A proline lies in a surface loop of the bacterial damage-inducible protein DinB, near a tryptophan and an arginine from one of its helices. This patch was the target for a helical minibinder. All structures and binding effects described here were predicted by computation, and none was measured.

The target sequence was: MYKRIEDFLADWKNEKEGTLKVFSELTDESLTKQIPNYKRTPGRLAWHIVLTIDELMSRTGLKLDAPAENAPIPSKVADVIAAYGKASDSLYNEIMNTWVDSDLEIEVNMYGEMWKKGMILNVLIKHEIHHRAQLTVLMRQLGLKVPGLYGPSEEEWAQSGMQAPLI

The binder began as: SERVMMLMFMYEDILDDMQDAQFALVLQIEATDDPDEKAALEAALEELMEEFSAVKEEEEEEIEQVVAEEAAEDHHHH

The predicted pose of the binder on its target:
Amino acid sequence: MYKRIEDFLADWKNEKEGTLKVFSELTDESLTKQIPNYKRTPGRLAWHIVLTIDELMSRTGLKLDAPAENAPIPSKVADVIAAYGKASDSLYNEIMNTWVDSDLEIEVNMYGEMWKKGMILNVLIKHEIHHRAQLTVLMRQLGLKVPGLYGPSEEEWAQSGMQAPLI
Amino acid sequence: SERVMMLMFMYEDILDDMQDAQFALVLQIEATDDPDEKAALEAALEELMEEFSAVKEEEEEEIEQVVAEEAAEDHHHH
């Protein structure tokens, strides 16, 4: 749960940069591709990440520059990227300009349960990371490049001349 | 709860199928040059988007109802 606006804004900026890196490796052709025994496509996963921003945050009373919940998956990666950029920037700016730390203790109705705004922000971050990870696994199986997000990729470790950490 | 999870799975399948149908219409609209065909496809897409919104609203209402029922049942804790 977030207790400081500054902490969320820093995390959101980092997650936005990571999500844009991942989306930039998609191709228009890749958006409809399926692998055996898995129904979700890269287009569906990417669009779910975009749509969830306003789906969660509108319940806090924020008004974002985001697609409608019923908006279809775009056929072009550029339109997915543009919609994500608008929604994520809109969220950043609205929170930065209109929320203070004490607002994070305010409760809102989430499907009949009362949640603090600081918990909703934490769920948004976790939800994006979770589905972005699903998307990167699918991208690898489709032969697309997957960028390093929280640490170097195997290629980046080799290029740096450093050994991968023990984990 | 098990009831909420069952509702979420049921609606997920319906909404996923509707998103696939929407995407197919988007691709057909882009591939169509005939203005009359394009207008018919756009009308079908708009209708499906309205149906998607109705299904989403129905899902929310059913989940809220089940959450309310489970909260009332939970008060019998002995």
């Amino acid at each position: 749960m977030y207790k400081r606006i500054e902490d969320f804004l820093a995390d959101w900026k980092n997650e936005k940069e990571g999500t844009l890196k991942v989306f930039s490796e998609l191709t228009d052709e890749s958006l409809t591709k399926q692998i055996p025994n898995y129904k979700r496509t890269p287009g569906r996963l990417a669009w779910h990440i975009v749509l969830t921003i306003d789906e969660l945050m509108s319940r806090t009373g924020l008004k974002l520059d985001a697609p409608a919940e019923n908006a279809p998956i775009p056929s072009k990666v550029a339109d997915v990227i543009a919609a994500y950029g608008k929604a994520s920037d809109s969220l950043y700016n609205e929170i930065m300009n209109t929320w203070v730390d004490s607002d994070l203790e305010i409760e809102v109705n989430m499907y009949g349960e009362m949640w603090k705004k600081g918990m909703i922000l934490n769920v948004l971050i976790k939800h994006e990371i979770h589905h972005r990870a699903q998307l990167t696994v699918l991208m690898r199986q489709l032969g697309l490049k997957v960028p390093g997000l929280y640490g170097p990729s195997e290629e980046e470790w080799a290029q740096s001349g450093m050994q991968a950490p023990l984990i | 709860s098990e009831r909420v999870m069952m509702l979420m799975f049921m609606y997920e399948d319906i909404l996923d199928d509707m998103q696939d149908a929407q995407f197919a219409l988007v691709l057909q609209i882009e591939a169509t040059d005939d203005p009359d065909e394009k207008a018919a496809l756009e009308a079908a897409l708009e209708e499906l988007m309205e149906e998607f919104s109705a299904v989403k609203e129905e899902e929310e209402e059913e989940i809220e109802q089940v959450v309310a029922e489970e909260a009332a049942e939970d008060h019998h804790h002995h």

In the starting model, the binder's first helix set Gln22 and Val26 against that proline, Pro72, and Phe23 against the target's Leu31, Thr32, Ile73 and Ser75. Its acidic residues paired with the target's Lys39, Arg40 and Arg44. The second helix ran past the target's Glu69, Asn70, Glu55 and Arg59 to Tyr111 and Gly112. Each step altered the baseline, meaning the best design so far, and was compared with it.

The first substitution, Q22R, greatly weakened predicted affinity. Gln22, in the binder's first helix, had rested on the target's Pro72, but with arginine there the binder could not be placed reliably. A long, positively charged side chain may be hard to accommodate beside a nonpolar proline ring. The starting design remained the baseline.

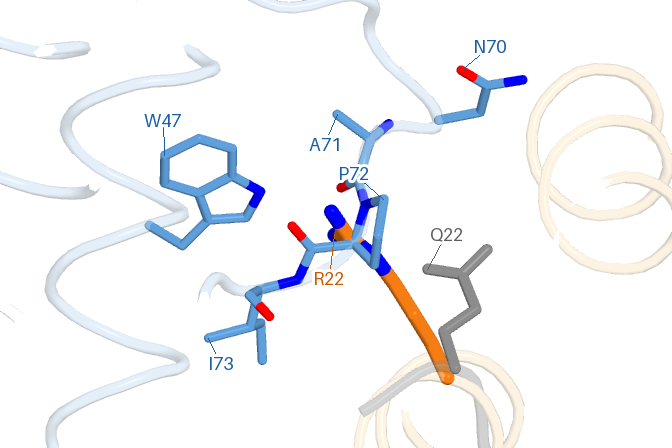
Q22R overlaid on the earlier pose near the target's Trp47, Asn70 and Pro72, with the old side chain gray, the new one orange and target residues blue. Dashes in these pictures mark polar contacts in a single prediction; the description keeps to bonds found in a majority of the models.

The next step combined Q22M and F23Q, and computed binding improved over the baseline. Met22 only grazed the target's Asn70 and Pro72, while Gln23 kept the phenylalanine's contacts with Thr32 and Ile73 but not those with Leu31 and Ser75. Elsewhere, the binder's Asp13 gained a salt bridge to Lys39 and its Leu45 left Pro72. A flexible amide may suit this partly polar patch better than a rigid ring, although neither substitution could be credited alone. Both were carried forward.

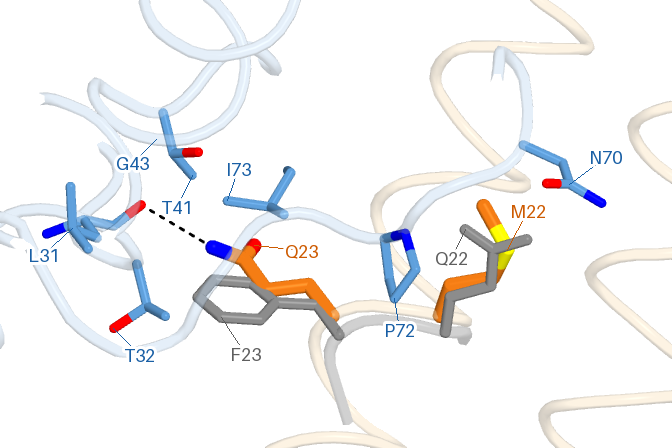
Q22M and F23Q beside the target's Leu31, Thr32, Asn70, Pro72 and Ile73.

F9Q was predicted to be favorable. Neither phenylalanine nor glutamine at this first-helix position touched the target consistently. The binder's Gln19 gained contact with the target's Arg44 and its Phe52 with Glu69, while the Asp13 salt bridge disappeared. Any benefit was presumably indirect, perhaps through the way the helices settled together, and the contacts did not establish a cause. Gln9 joined the baseline.

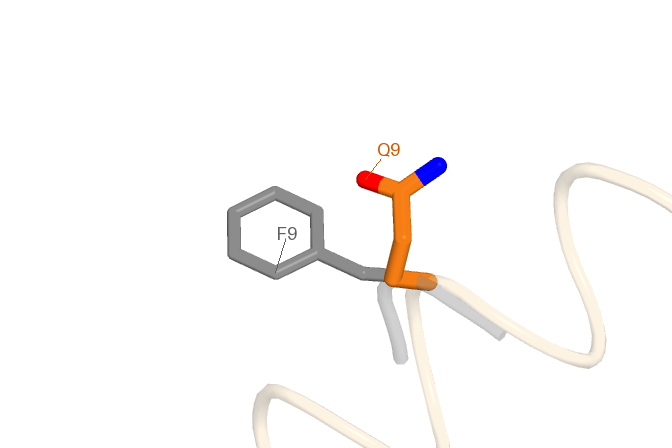
F9Q, with no target residue near enough to be drawn.

The F52Y form of the binder was modelled to grip the target about as tightly as the baseline. Phe52, in the second helix, lay against the target's Glu69 and Asn70, whereas tyrosine touched only Asn70. The added hydroxyl found no hydrogen-bonding partner on the target, and phenylalanine was retained.

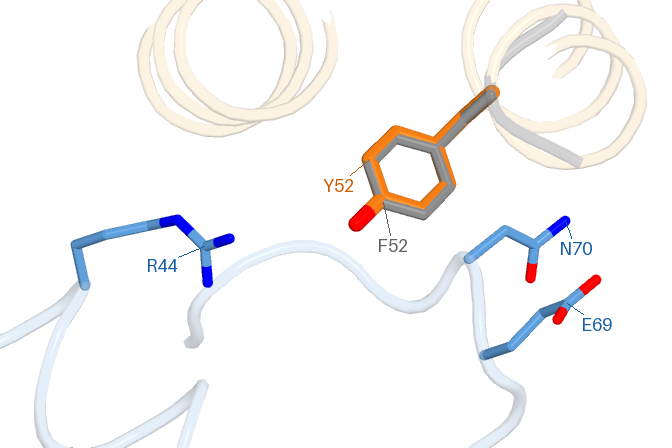
F52Y near the target's Arg44, Glu69 and Asn70.

With Q19M, the binder appeared to bind more tightly in the predictions. Gln19, in the first helix, had touched the target's Arg44 and Ile73 and hydrogen-bonded to the backbone of Ala71 and Ile73. Methionine gave up those bonds, kept the side-chain contacts and also reached Trp47 and Pro72. Covering these nonpolar rings probably outweighed the lost bonds, since an amide must give up its bonds to water before it can make new ones. Met19 was carried forward, giving a baseline with F9Q, Q19M, Q22M and F23Q.

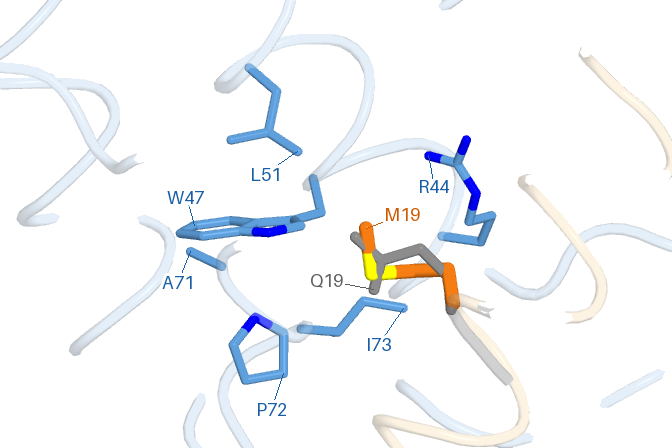
Q19M among the target's Arg44, Trp47, Ala71, Pro72 and Ile73.

M49Q left predicted affinity essentially as it was. Met49, in the second helix, lay against the target's Asn70 and Pro72, and its own backbone hydrogen-bonded to Asn70. Glutamine preserved that bond and added one to the backbone of Asn70, but no longer touched Pro72. The polar gain and nonpolar loss may have cancelled, and the baseline kept methionine.

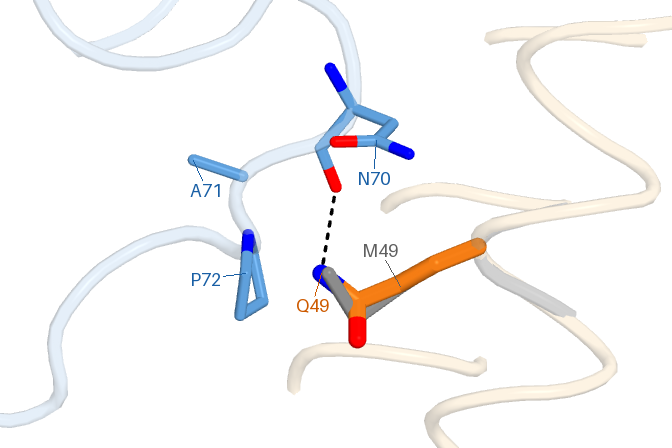
M49Q beside the target's Asn70, Ala71 and Pro72.

When D20S accompanied M49Q, computed binding was comparable to the baseline. Gln49 made the same exchange as before. The binder's Asp20 had paired with the target's Arg44 in the starting design, but by this stage it had no persistent partner, and serine found none either. Its charge therefore seemed dispensable here. Neither substitution was adopted.

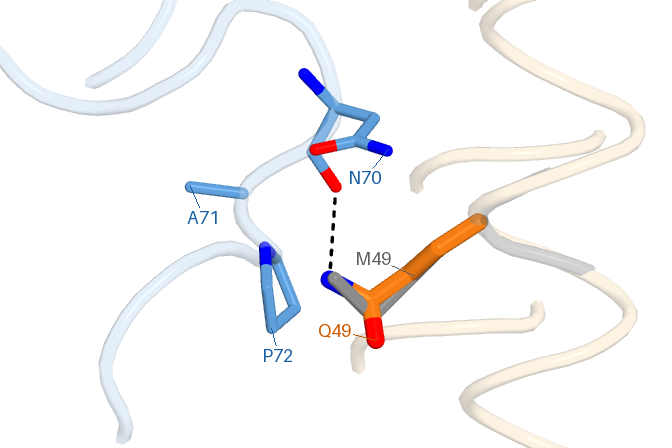
M49Q, from the variant also carrying D20S, near the target's Asn70, Ala71 and Pro72.

F52Y, tried on the baseline that now contained Met19, had no appreciable predicted effect. Tyrosine again stayed against the target's Asn70 and lost touch with Glu69. Either aromatic ring seemed adequate along this loop, and Phe52 stayed.

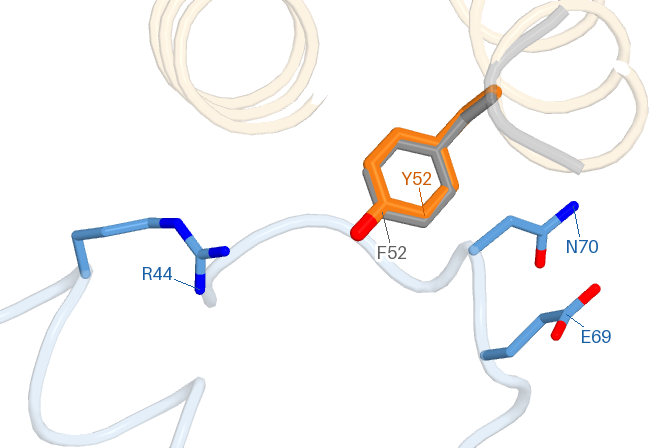
F52Y in the Met19 background, with the target's Arg44, Glu69 and Asn70.

The M22K form was expected to hold the target far less tightly. Met22 had only brushed the target's Asn70 and Pro72, yet its replacement by lysine left no trustworthy model of the complex. Together with Q22R, this suggested that positive charge was poorly tolerated here, perhaps because it would be partly shielded from water near Pro72 and Trp47. A position can contribute little contact and still restrict what fits. Methionine was kept.

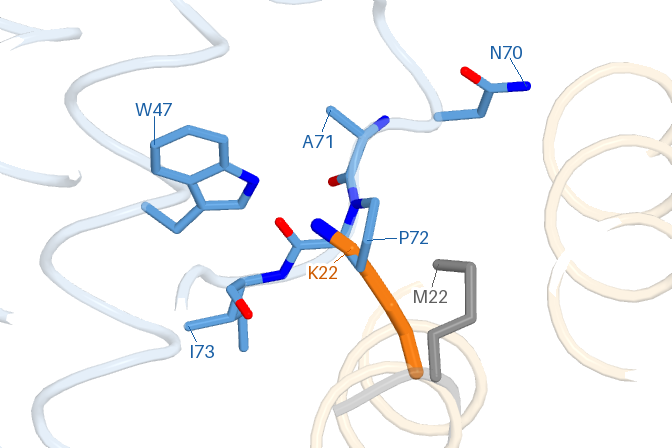
M22K overlaid on the earlier pose near the target's Trp47, Asn70 and Pro72.

With E12L and F52M together, predicted binding was much weaker. Glu12, in the binder's first helix, had formed a salt bridge with the target's Arg40, which uncharged leucine scarcely reached. Met52 kept Asn70 but lost Glu69, while the binder's Met22 settled against Pro72. The broken salt bridge was a plausible cause, but loss of the aromatic ring at position 52 could also have mattered. The pair was discarded.

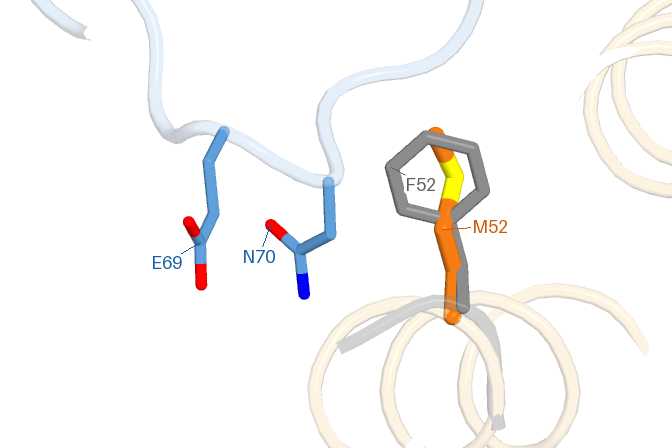
F52M, from the variant also carrying E12L, beside the target's Glu69 and Asn70.

Q23I sharply reduced predicted affinity. In this baseline, the binder's Gln23 hydrogen-bonded to the backbone of the target's Leu31 while lying against Thr32 and Ile73. The isoleucine variant yielded no dependable binding arrangement. Its side chain cannot make that bond, but neither could the original phenylalanine, so branching close to the helix backbone may also have made it an awkward fit. Gln23 remained.

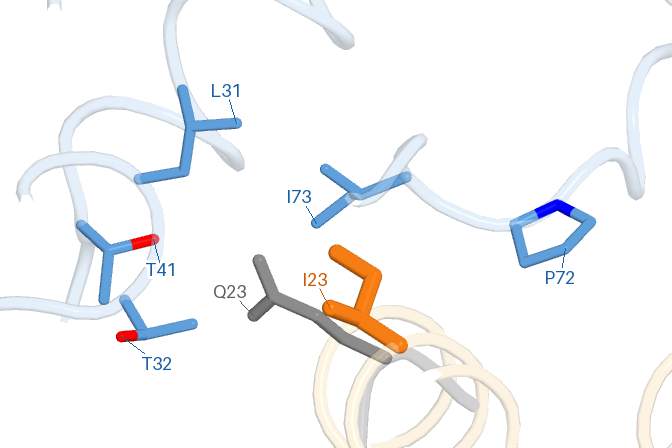
Q23I overlaid on the earlier pose near the target's Leu31, Thr32 and Ile73.

Under Q23R, computed binding fell below the baseline. Arginine preserved the glutamine's contacts with the target's Leu31, Thr32 and Ile73 and added a hydrogen bond to Thr41, while the binder's Ser53 gained one to Glu69. The contacts thus did not account for the decline. One possibility was the cost of bringing positive charge toward a region already bearing Lys39, Arg40 and Arg44. The substitution was dropped.

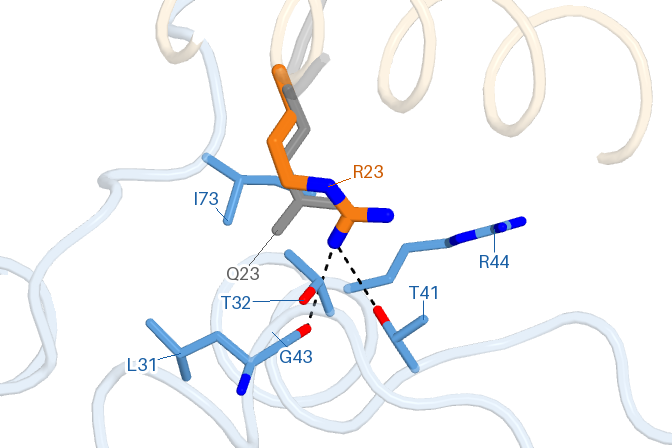
Q23R among the target's Leu31, Thr32, Thr41, Arg44 and Ile73.

The combination of E12R and M49Y was predicted to be strongly unfavorable. Arg12 lay against the target's His48 and hydrogen-bonded to it, but placed a positive charge near Arg40, where glutamate had made a salt bridge. Tyr49 kept its backbone bond to Asn70 while losing methionine's packing against Asn70 and Pro72. Either change could have been costly, although both variants that removed Glu12 had fared badly. The baseline was unchanged.

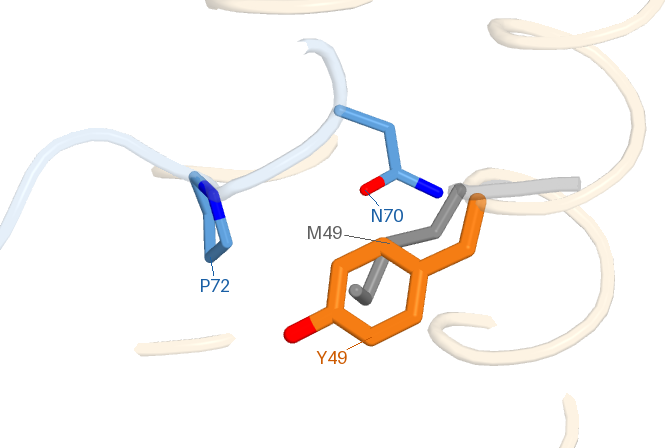
M49Y, from the variant also carrying E12R, near the target's Asn70 and Pro72.

The form carrying both M49Q and F52Y was modelled to bind about as tightly as the baseline. Gln49 again traded the target's Pro72 for a bond to the Asn70 backbone. This time Tyr52 touched both Glu69 and Asn70, and the binder's Ser53 hydrogen-bonded to Glu69. The extra bonds brought no evident advantage, possibly because water serves these polar groups equally well. Neither change was kept.

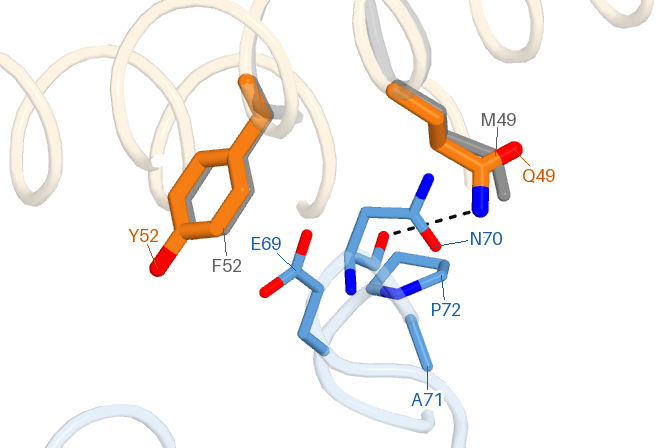
M49Q and F52Y along the target's Glu69, Asn70, Ala71 and Pro72.

With M19F, the binder appeared in the predictions to bind much as before. Like methionine, phenylalanine touched the target's Arg44, Trp47 and Ile73, but it reached Leu51 in place of Pro72. The binder's Asp16 also came against Lys39. This hollow seemed to accept either large hydrophobic side chain, and Met19 was retained.

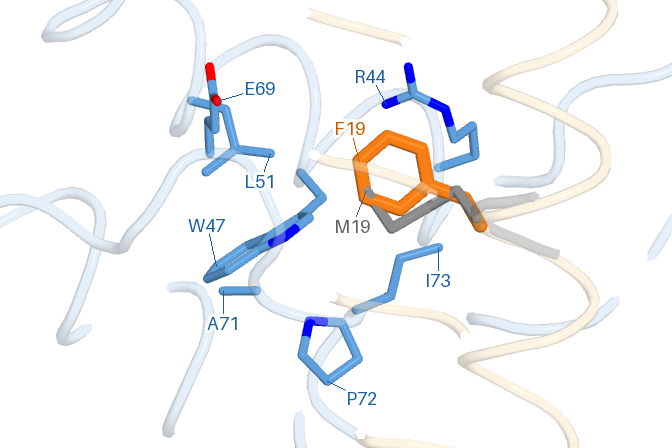
M19F among the target's Arg44, Trp47, Leu51, Pro72 and Ile73.

I63G weakened predicted affinity. Ile63, in the binder's second helix, had rested against the target's Tyr111, with which glycine made only marginal contact. Removing the side chain probably sacrificed useful nonpolar packing, and glycine may also have loosened the helix. Isoleucine was kept.

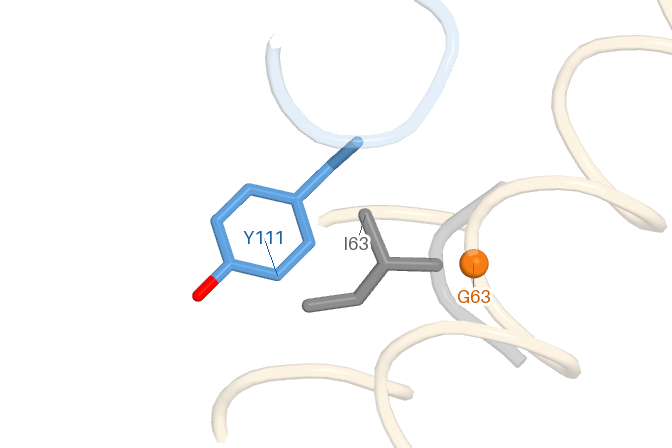
I63G opposite the target's Tyr111.

The best design overall carried F9Q, Q19M, Q22M and F23Q. It was predicted to bind far better than the starting design, with a confidently modelled interface.

Its sequence was: SERVMMLMQMYEDILDDMMDAMQALVLQIEATDDPDEKAALEAALEELMEEFSAVKEEEEEEIEQVVAEEAAEDHHHH

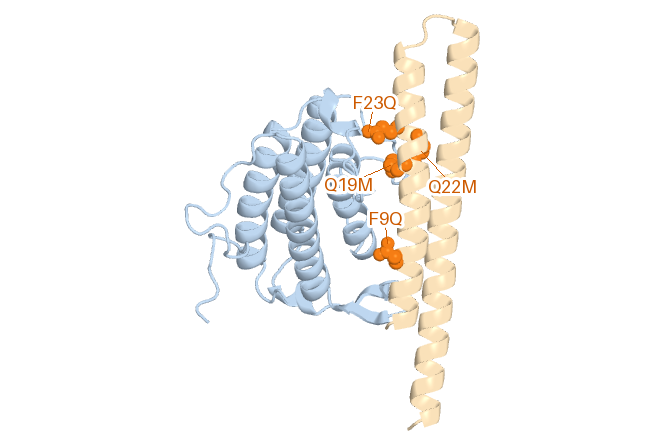
The final complex, with the target pale blue, the binder pale orange and the side chains that differ from the start as orange spheres.

For this target, the predictions favored a large hydrophobic side chain, methionine or phenylalanine, at binder position 19 against Trp47 and Ile73. They favored glutamine at 23 to reach the Leu31 backbone, an uncharged residue at 22, and isoleucine at 63 against Tyr111. Along the loop bearing Asn70, methionine or glutamine served at 49 and either phenylalanine or tyrosine at 52. Glutamine was preferred to phenylalanine at 9, outside the interface.

The models also placed the binder's acidic Glu12, Asp16 and Asp17 opposite the target's Lys39, Arg40 and Arg44, although Glu12 was changed only alongside other residues and its neighbors were untested. Also untested were the binder's Val26 at Pro72, Glu30 at Ser75, Ser53 at Asn70, Lys56 at Glu55, Glu60 at Arg59, Glu64 at Tyr111 and Val67 at Gly112. The predictions argued against positive charge at 22 or 23, isoleucine at 23, glycine at 63 and, more tentatively, loss of the acid at 12.